Interviewer: The target is N-acetylmuramoyl-L-alanine amidase from Hyphomicrobiales, and the surface the binder covers is mostly loops, with a short stretch of helix. Tryptophans give it greasy patches, and arginines and lysines give it positive charge. These are the chains we start from.
Target: MPQAAHPATVSPVFTVAAHRLLADGRPVAFRPSPHGGSPIRPAYLVLHYTAGLTAASAIGWFLDPKAKASAHLVIGRDGAVTQMMAFDRSAWHAGVSAWAGLTGLNSHSIGIEMVNAGKLVRGPAGGWRTWTGEPVPEADVLIARHRNEPADAAWHRYSEAQVATVTAIGAALQAAYRFKGVVGHEDIAPRRKVDPGPAFPLKEVAARIMGEG
Starting binder, 66 residues: MSRFDRFLAKLSRLLRKKGVDTGPILNYLRDHYADDFESGSDFDFNELSNPRIREPFFEAREEVFR

Backbone model:
């Protein structure tokens, strides 16, 4: 029976070897970013959205020598995973940040970027668009108030594949690195960042990764 | 005029030349990029996939940091 095209909700068994992510025993795609590379011992997992619609564009940005930004993993809307930095090396994902008595979380964490447009803007003719003007179907929009903001906004929904994949990956990374916690960019930089945002079930995902319920 | 204000002004001019609706972009950058810009930190979540926006963004940023 031919395998039907499904969302990438099929969850491989993820493991870590030599600071690389394996899916079913094979290394995931590796596209090394030039942005980072200092040795680290990761204590936290930090979750992000890309503020864009495709894995290719996020990967392209993190490879562009002018971007000055990167992440360890990019998770596409279909759940496809690309690794861009070995987990024992820094990626430039956290910016100015503080958490649990640490500052500069790039030096203390693994960063995962989930392809998601994030906070949306109203189009001039109605509808919802990314911040760069690309349309987002209304069915994929959540109206919610971010806890750090005074008003409701529109947020791009995550796919089931992304939530399942990041949870499974996080558990594998937790087994390898024994994180002290799983947090959002919005937690470590609450005055300037809003990702992964109210469309992401952060408390539930963090609890599952840490084995707390 | 702050360095960030000069960046936004230059970016706005470049985007208008390309026919891009500038208001939502500039407002988004004011809300989410100003502190990253002023600190000189990594630009860590606002990927720029659209070349009509990416090229003006880099040009405006380089001019202000010269």
């Amino acid at each position: 029976m031919p395998q039907a095209a499904h969302p990438a909700t099929v969850s491989p068994v993820f493991t870590v070897a030599a600071h690389r992510l394996l899916a079913d025993g094979r290394p995931v795609a590796f596209r090394p970013s030039p942005h980072g590379g200092s040795p680290i011992r990761p204590a936290y997992l930090v979750l992000h959205y890309t503020a864009g619609l495709t894995a290719a564009s996020a990967i392209g940005w993190f490879l562009d020598p002018k971007a000055k930004a990167s992440a360890h993993l990019v998770i596409g809307r279909d759940g496809a995973v690309t690794q861009m930095m070995a987990f024992d090396r820094s990626a430039w994902h956290a910016g100015v940040s503080a958490w649990a008595g640490l500052t500069g979380l790039n030096s203390h964490s693994i960063g995962i970027e989930m392809v998601n447009a994030g906070k949306l803007v109203r189009g001039p003719a109605g509808g919802w668009r990314t911040w760069t003007g690309e349309p987002v179907p209304e069915a994929d929009v959540l109206i919610a108030r971010h806890r750090n903001e005074p008003a409701d906004a529109a947020w791009h929904r995550y796919s089931e594949a992304q939530v399942a994949t990041v949870t499974a990956i996080g558990a594998a990374l937790q087994a390898a690195y024994r994180f002290k916690g799983v947090v959002g960019h919005e937690d470590i930089a609450p005055r300037r960042k809003v990702d992964p945002g109210p469309a992401f079930p952060l408390k539930e995902v963090a609890a599952r990764i840490m084995g707390e319920g | 005029m702050s360095r960030f204000d000069r960046f936004l002004a230059k970016l706005s001019r470049l985007l208008r030349k390309k026919g891009v609706d500038t208001g939502p972009i500039l407002n988004y950058l004011r809300d989410h990029y100003a502190d990253d810009f002023e600190s000189g930190s990594d630009f860590d979540f606002n990927e720029l996939s659209n070349p009509r926006i990416r090229e003006p963004f880099f040009e405006a940023r380089e001019e202000v940091f010269r």
How does the binder sit there?

Designer: Its second helix places Y28 and L29 against the target's W131, and D35 and D36 beside R192. In the following loop, E47 and L48 reach W61 and its surroundings. The third helix adds I53 at T132, and R54 and F58 around W61. All of this is modelled: a structure prediction model's interface score judges each change in binding, and nothing here is tested in the lab.

Interviewer: Take S to G at position 49 together with E to I at position 62. Does the pair give the target a stronger partner than the working design?

Designer: In the working design, loop residue S49 lightly touches the target's S57 and E134, and E62 on helix 3 just reaches K66. The prediction is no, a weaker partner, so the working design stays. Neither new residue settles into a reliable position. G gives up a side chain and I gives up a negative charge near a lysine, but the variant can't say which matters.

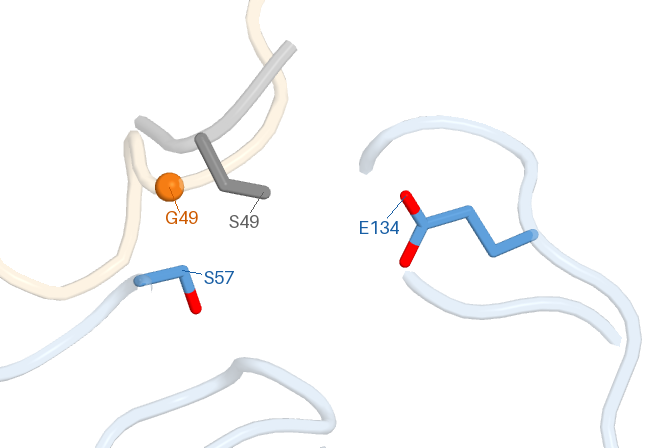
Close-up of S49G, with the old side chain gray, the new one orange and the target's S57 and E134 blue. In every panel, a dashed line is a polar contact in that particular model; the description keeps to bonds found in a majority of the models.

Interviewer: Explain what I to R at position 53 does to binding.

Designer: I53 sits on helix 3, with its greasy side chain against the target's T132. The substitution is predicted to impair binding severely, and it is dropped. R53 has no dependable placement in the model. My inference is that a long, charged side chain is a poor replacement for a compact, greasy one here.

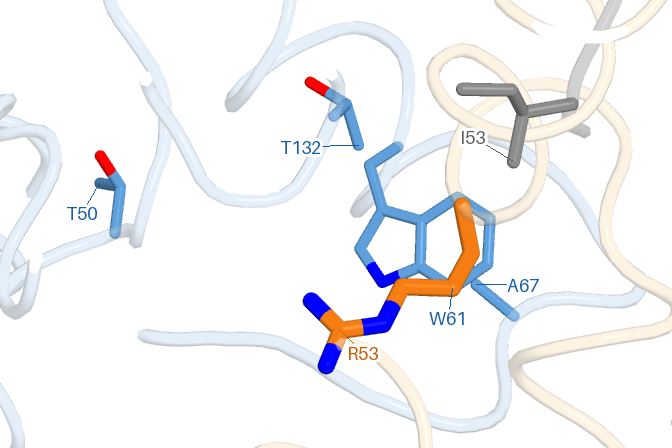
Close-up of I53R near the target's T50, W61, A67 and T132.

Interviewer: Now F to Q at position 58. Does binding drop?

Designer: F58, also on helix 3, lies over the target's W61, D64 and K66. Yes, computed binding drops, and F stays. The model can't place Q58 with confidence, but Q is polar and probably makes a poorer neighbor for W61 than a greasy ring does.

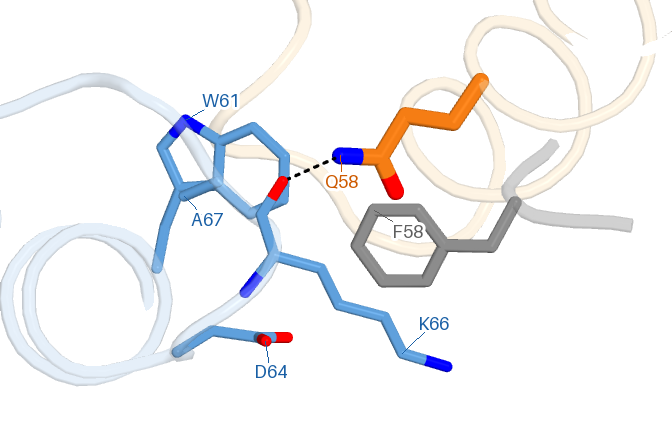
Close-up of F58Q beside the target's W61, D64, K66 and A67.

Interviewer: Is the variant with N to M at position 46 and S to Y at position 49 a stronger partner?

Designer: Both are loop residues with light contacts: N46 grazes the target's T50, A51 and W61, and S49 grazes S57 and E134. No, the variant is predicted to be a weaker partner, and the working design is unchanged. Neither new side chain has a trustworthy position. Both are much larger than what they replace, so crowding is possible, but the two effects can't be separated.

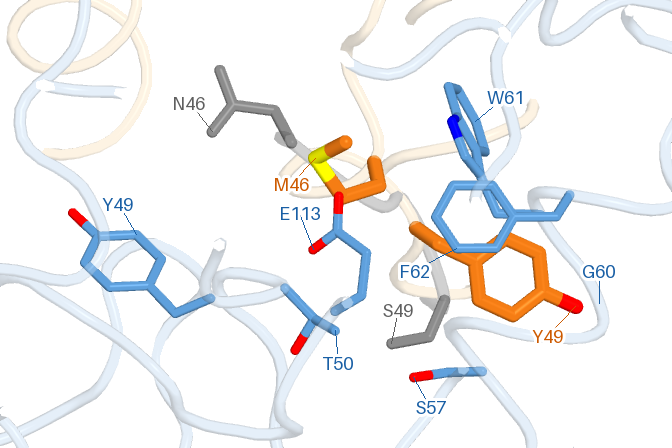
Close-up of N46M and S49Y, with the target's Y49, T50, S57, G60, W61, F62 and E113.

Interviewer: What does D to N at position 21 do to binding?

Designer: D21 is in a loop and has no steady contact with the target. Even so, the substitution is expected to impair binding, and D21 is kept. The model gives no clear position for N21 either. It removes a negative charge, but the contacts don't explain the loss.

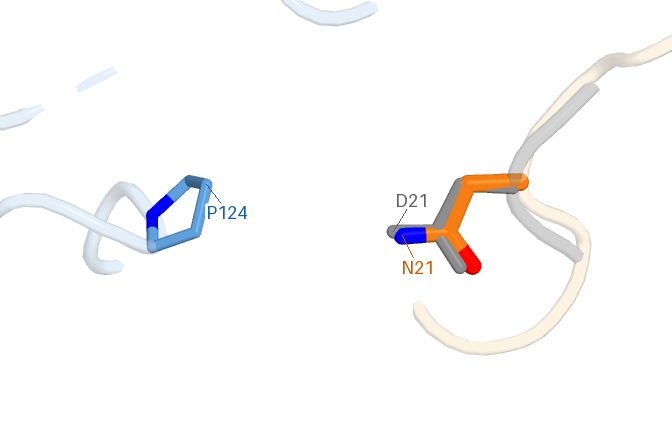
Close-up of D21N, with the target's P124.

Interviewer: Judge Y to V at position 28. Does binding to the target drop?

Designer: Y28 is on helix 2, with its ring against the target's W131. Yes, it drops in the prediction, so Y remains. V28 isn't placed reliably. V is smaller and has no aromatic ring, so it likely covers less of that tryptophan.

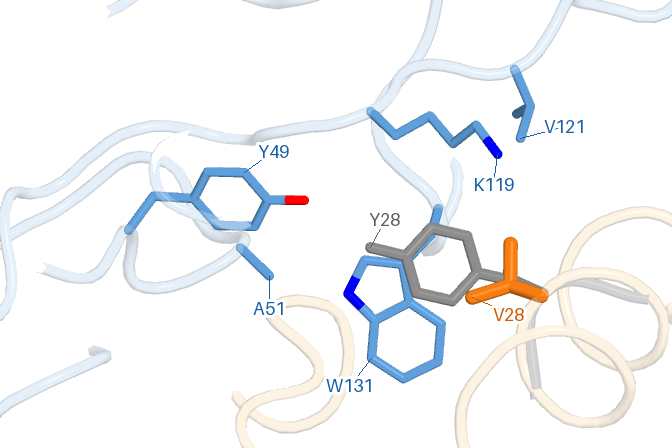
Close-up of Y28V, with the target's Y49, A51, K119, V121 and W131.

Interviewer: Back to position 58, this time F to K. Is that a stronger partner?

Designer: The same F58 is at stake, resting on the target's W61, D64 and K66. No, the variant is predicted to be a far weaker partner, and it is set aside. K58 has no settled position. The likely trouble is a positive charge arriving near K66 just as the greasy ring leaves; having D64 nearby doesn't appear to make up for it.

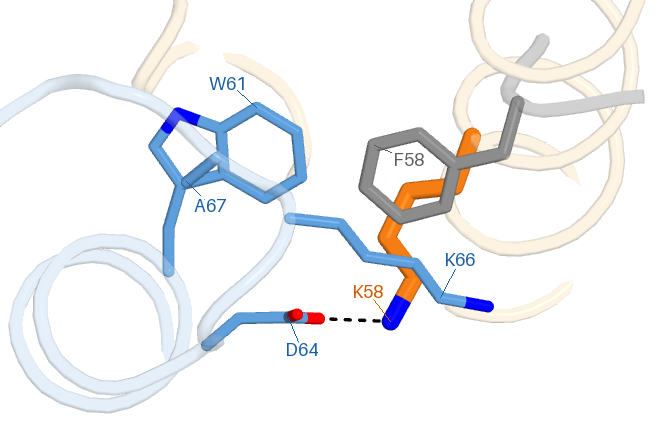
Close-up of F58K beside the target's W61, D64, K66 and A67.

Interviewer: E to D at position 47 keeps the charge. What does it do to binding?

Designer: E47 is busy. From its loop it touches the target's T50, G52, S57, A58 and W61, and its side chain hydrogen-bonds to S57 and to the backbone of G52. The substitution is predicted to impair binding, so E stays. D47 can't be placed with confidence, but its shorter side chain may not reach the same partners.

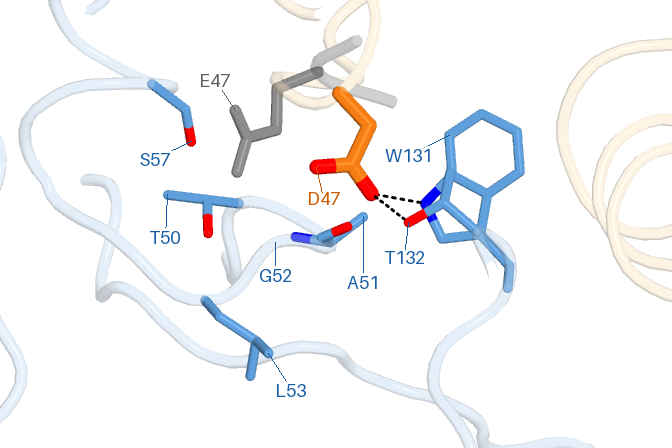
Close-up of E47D, with the target's T50, A51, G52, L53, S57, W131 and T132.

Interviewer: And F to W at position 58, which stays aromatic? Does binding drop?

Designer: F58 still covers the target's W61, D64 and K66 in the working design. Yes, modelled binding drops, and F is retained. W58 has no firm position. W is greasy and aromatic but bulkier, so size may count here as well as character.

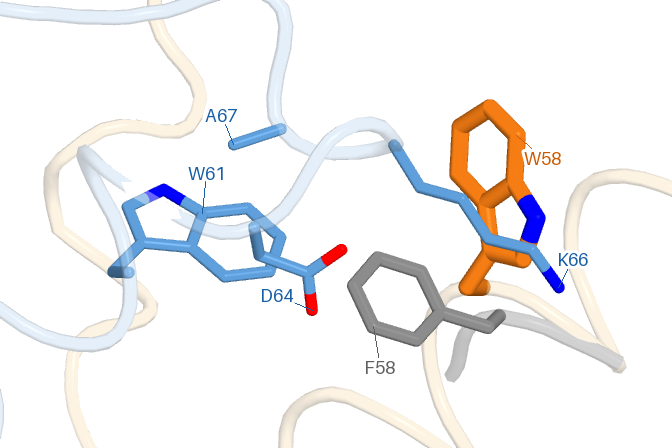
Close-up of F58W beside the target's W61, D64, K66 and A67.

Interviewer: Next, N to E at position 50 together with F to L at position 58. Does that make a stronger partner?

Designer: N50, in the loop, barely meets the target's T132, while F58 has the contacts we've discussed. Yes, a stronger partner by prediction, and both substitutions join the working design. L58 keeps W61 and K66 but leaves D64. E50 now rests against T132 and E134, although its charge matches E134's. The whole pose also shifts: I25 gains T132, and D44 gains W92 and N106 but gives up its bonds to H185 and K193. L may suit the spot as a smaller greasy residue, but the pair was never split.

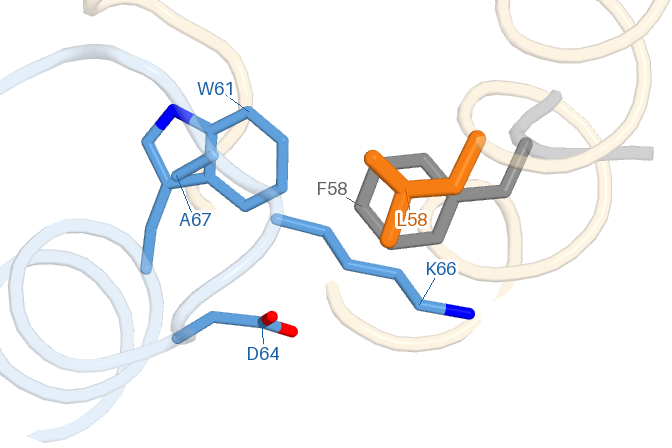
Close-up of F58L beside the target's W61, D64, K66 and A67.

Interviewer: Explain what D to G at position 44 does to binding.

Designer: In the shifted pose, loop residue D44 lies against the target's W92, H93 and G95, and its side chain hydrogen-bonds to N106 and to the backbones of H93 and G95. Removing that side chain is predicted to enhance binding, and G44 is carried forward. G44 only skims A67, K68 and A69, and contacts from N46 to F62 and from E50 to E134 disappear. The contact list therefore doesn't explain the gain; perhaps the smaller residue lets the loop settle better.

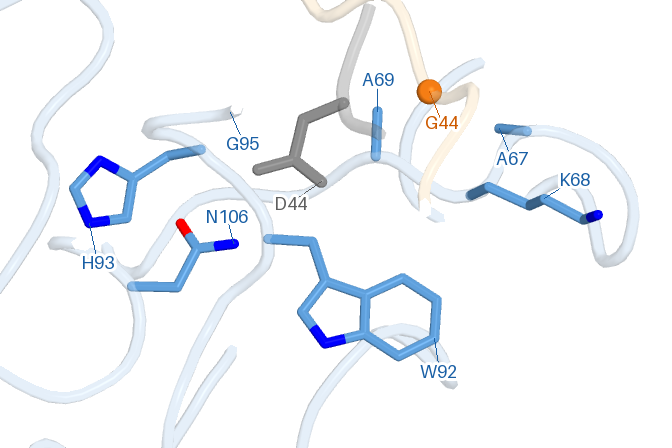
Close-up of D44G, with the target's A67, K68, A69, W92, H93, G95 and N106.

Interviewer: With L to F at position 48, does binding drop?

Designer: L48, in the loop, touches two of the target's tryptophans, W61 and W131. Yes, the computed binding drops, and L stays. F48 holds on to W61 and gains a backbone-to-backbone hydrogen bond with T50, but loses W131. F45 loses W131 too, H32 loses its bond to the backbone of R192, and S49 loses A58. The larger ring probably fits less well between its neighbors.

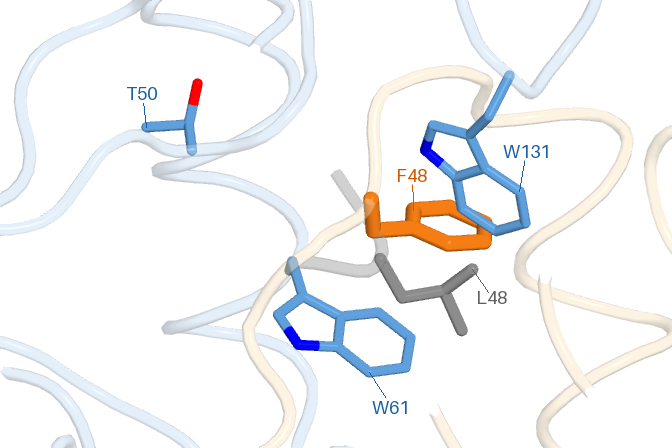
Close-up of L48F, with the target's T50, W61 and W131.

Interviewer: Is F to Y at position 57 a stronger partner for the target?

Designer: F57 is on helix 3 and has only a slight contact with the target's W61. No, a much weaker partner is predicted, and F is kept. Y57 actually touches W61 more fully, while H32 loses its bond to the backbone of R192. One lost bond seems too little to account for so large a fall, so the cause stays open.

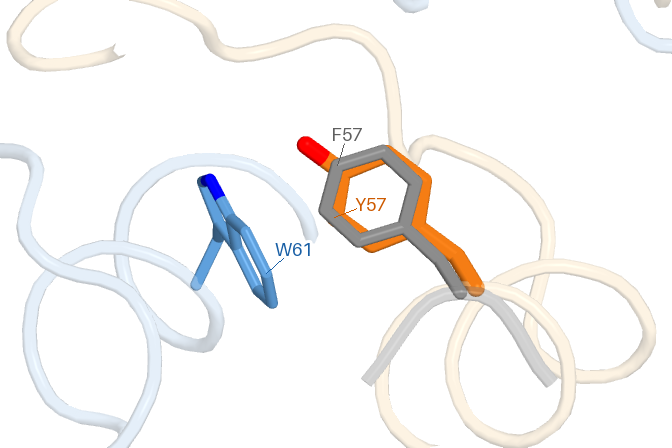
Close-up of F57Y, with the target's W61.

Interviewer: What does D to Y at position 31 do to binding?

Designer: D31, on helix 2, lightly touches the target's R192. The substitution is predicted to impair binding badly, and it isn't adopted. Y31 turns to E149, with both packing and a hydrogen bond, and S49 loses A58. The new contact evidently doesn't compensate; losing a negative charge beside an arginine is a plausible part of the reason.

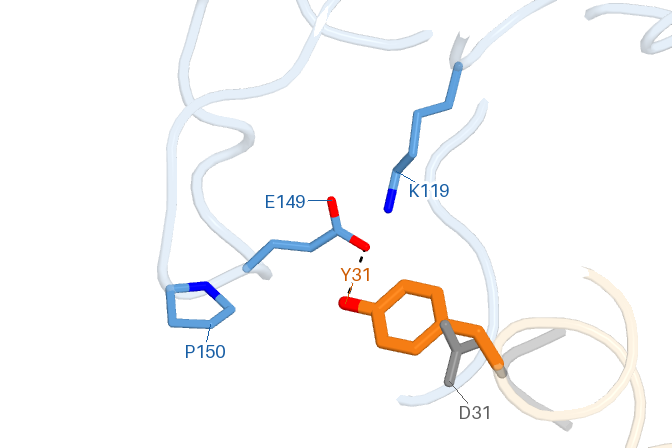
Close-up of D31Y, with the target's K119, E149 and P150.

Interviewer: Judge D to E at position 35. Does binding drop?

Designer: D35 is on helix 2, against the target's R192. No, it climbs in the prediction, and E35 enters the working design. E35 stays against R192 and adds a salt bridge with R191, while E50 regains its contact with E134. The longer acid probably reaches the second arginine more easily.

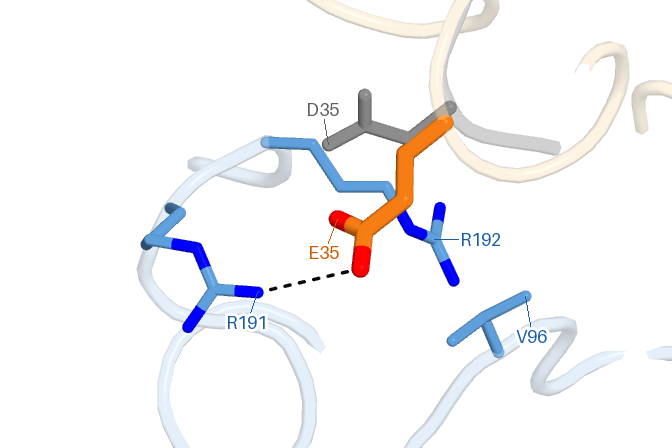
Close-up of D35E, with the target's V96, R191 and R192.

Interviewer: So where does the working design end up?

Designer: This last variant is the best overall, and it is predicted to bind far better than the starting binder. It carries E35, G44, E50 and L58.
Final binder: MSRFDRFLAKLSRLLRKKGVDTGPILNYLRDHYAEDFESGSDFGFNELSEPRIREPFLEAREEVFR

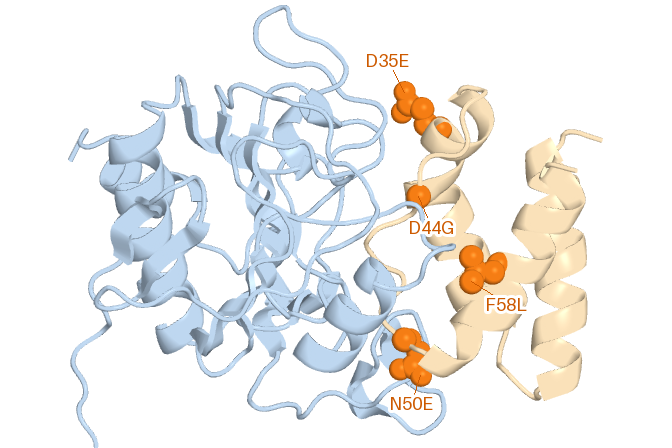
The whole final complex, with the target pale blue, the binder pale orange and the side chains that differ from the start shown as orange spheres.

Interviewer: What does this target want from a binder?

Designer: The predictions favor greasy side chains over its tryptophans. In the final model I25, Y28, L29, F45, L48 and I53 cover W131, while L48 and L58 cover W61. Size matters too: V at 28 and F at 48 both score as losses. Position 58 disfavors Q, W and especially K; L looks good there, but it arrived together with E50, so its own share is unknown.

Interviewer: And the charged residues?

Designer: Acids suit the arginine side. E35 pairs with R191 and D36 with R192, and replacing D31 with Y is costly. At 47 the longer E is favored over D; in the final model it forms a salt bridge with K193. R52 pairs with E134, whereas E50 sits close to that same acid, a doubtful feature that was never tested alone.

Interviewer: What should a designer avoid?

Designer: On these predictions, avoid a positive charge at 53 or 58, and Y at 57. Leave D21 alone, even though its contacts don't say why. At 44, G is favored over D, a reminder that more contacts don't always mean a better predicted binder.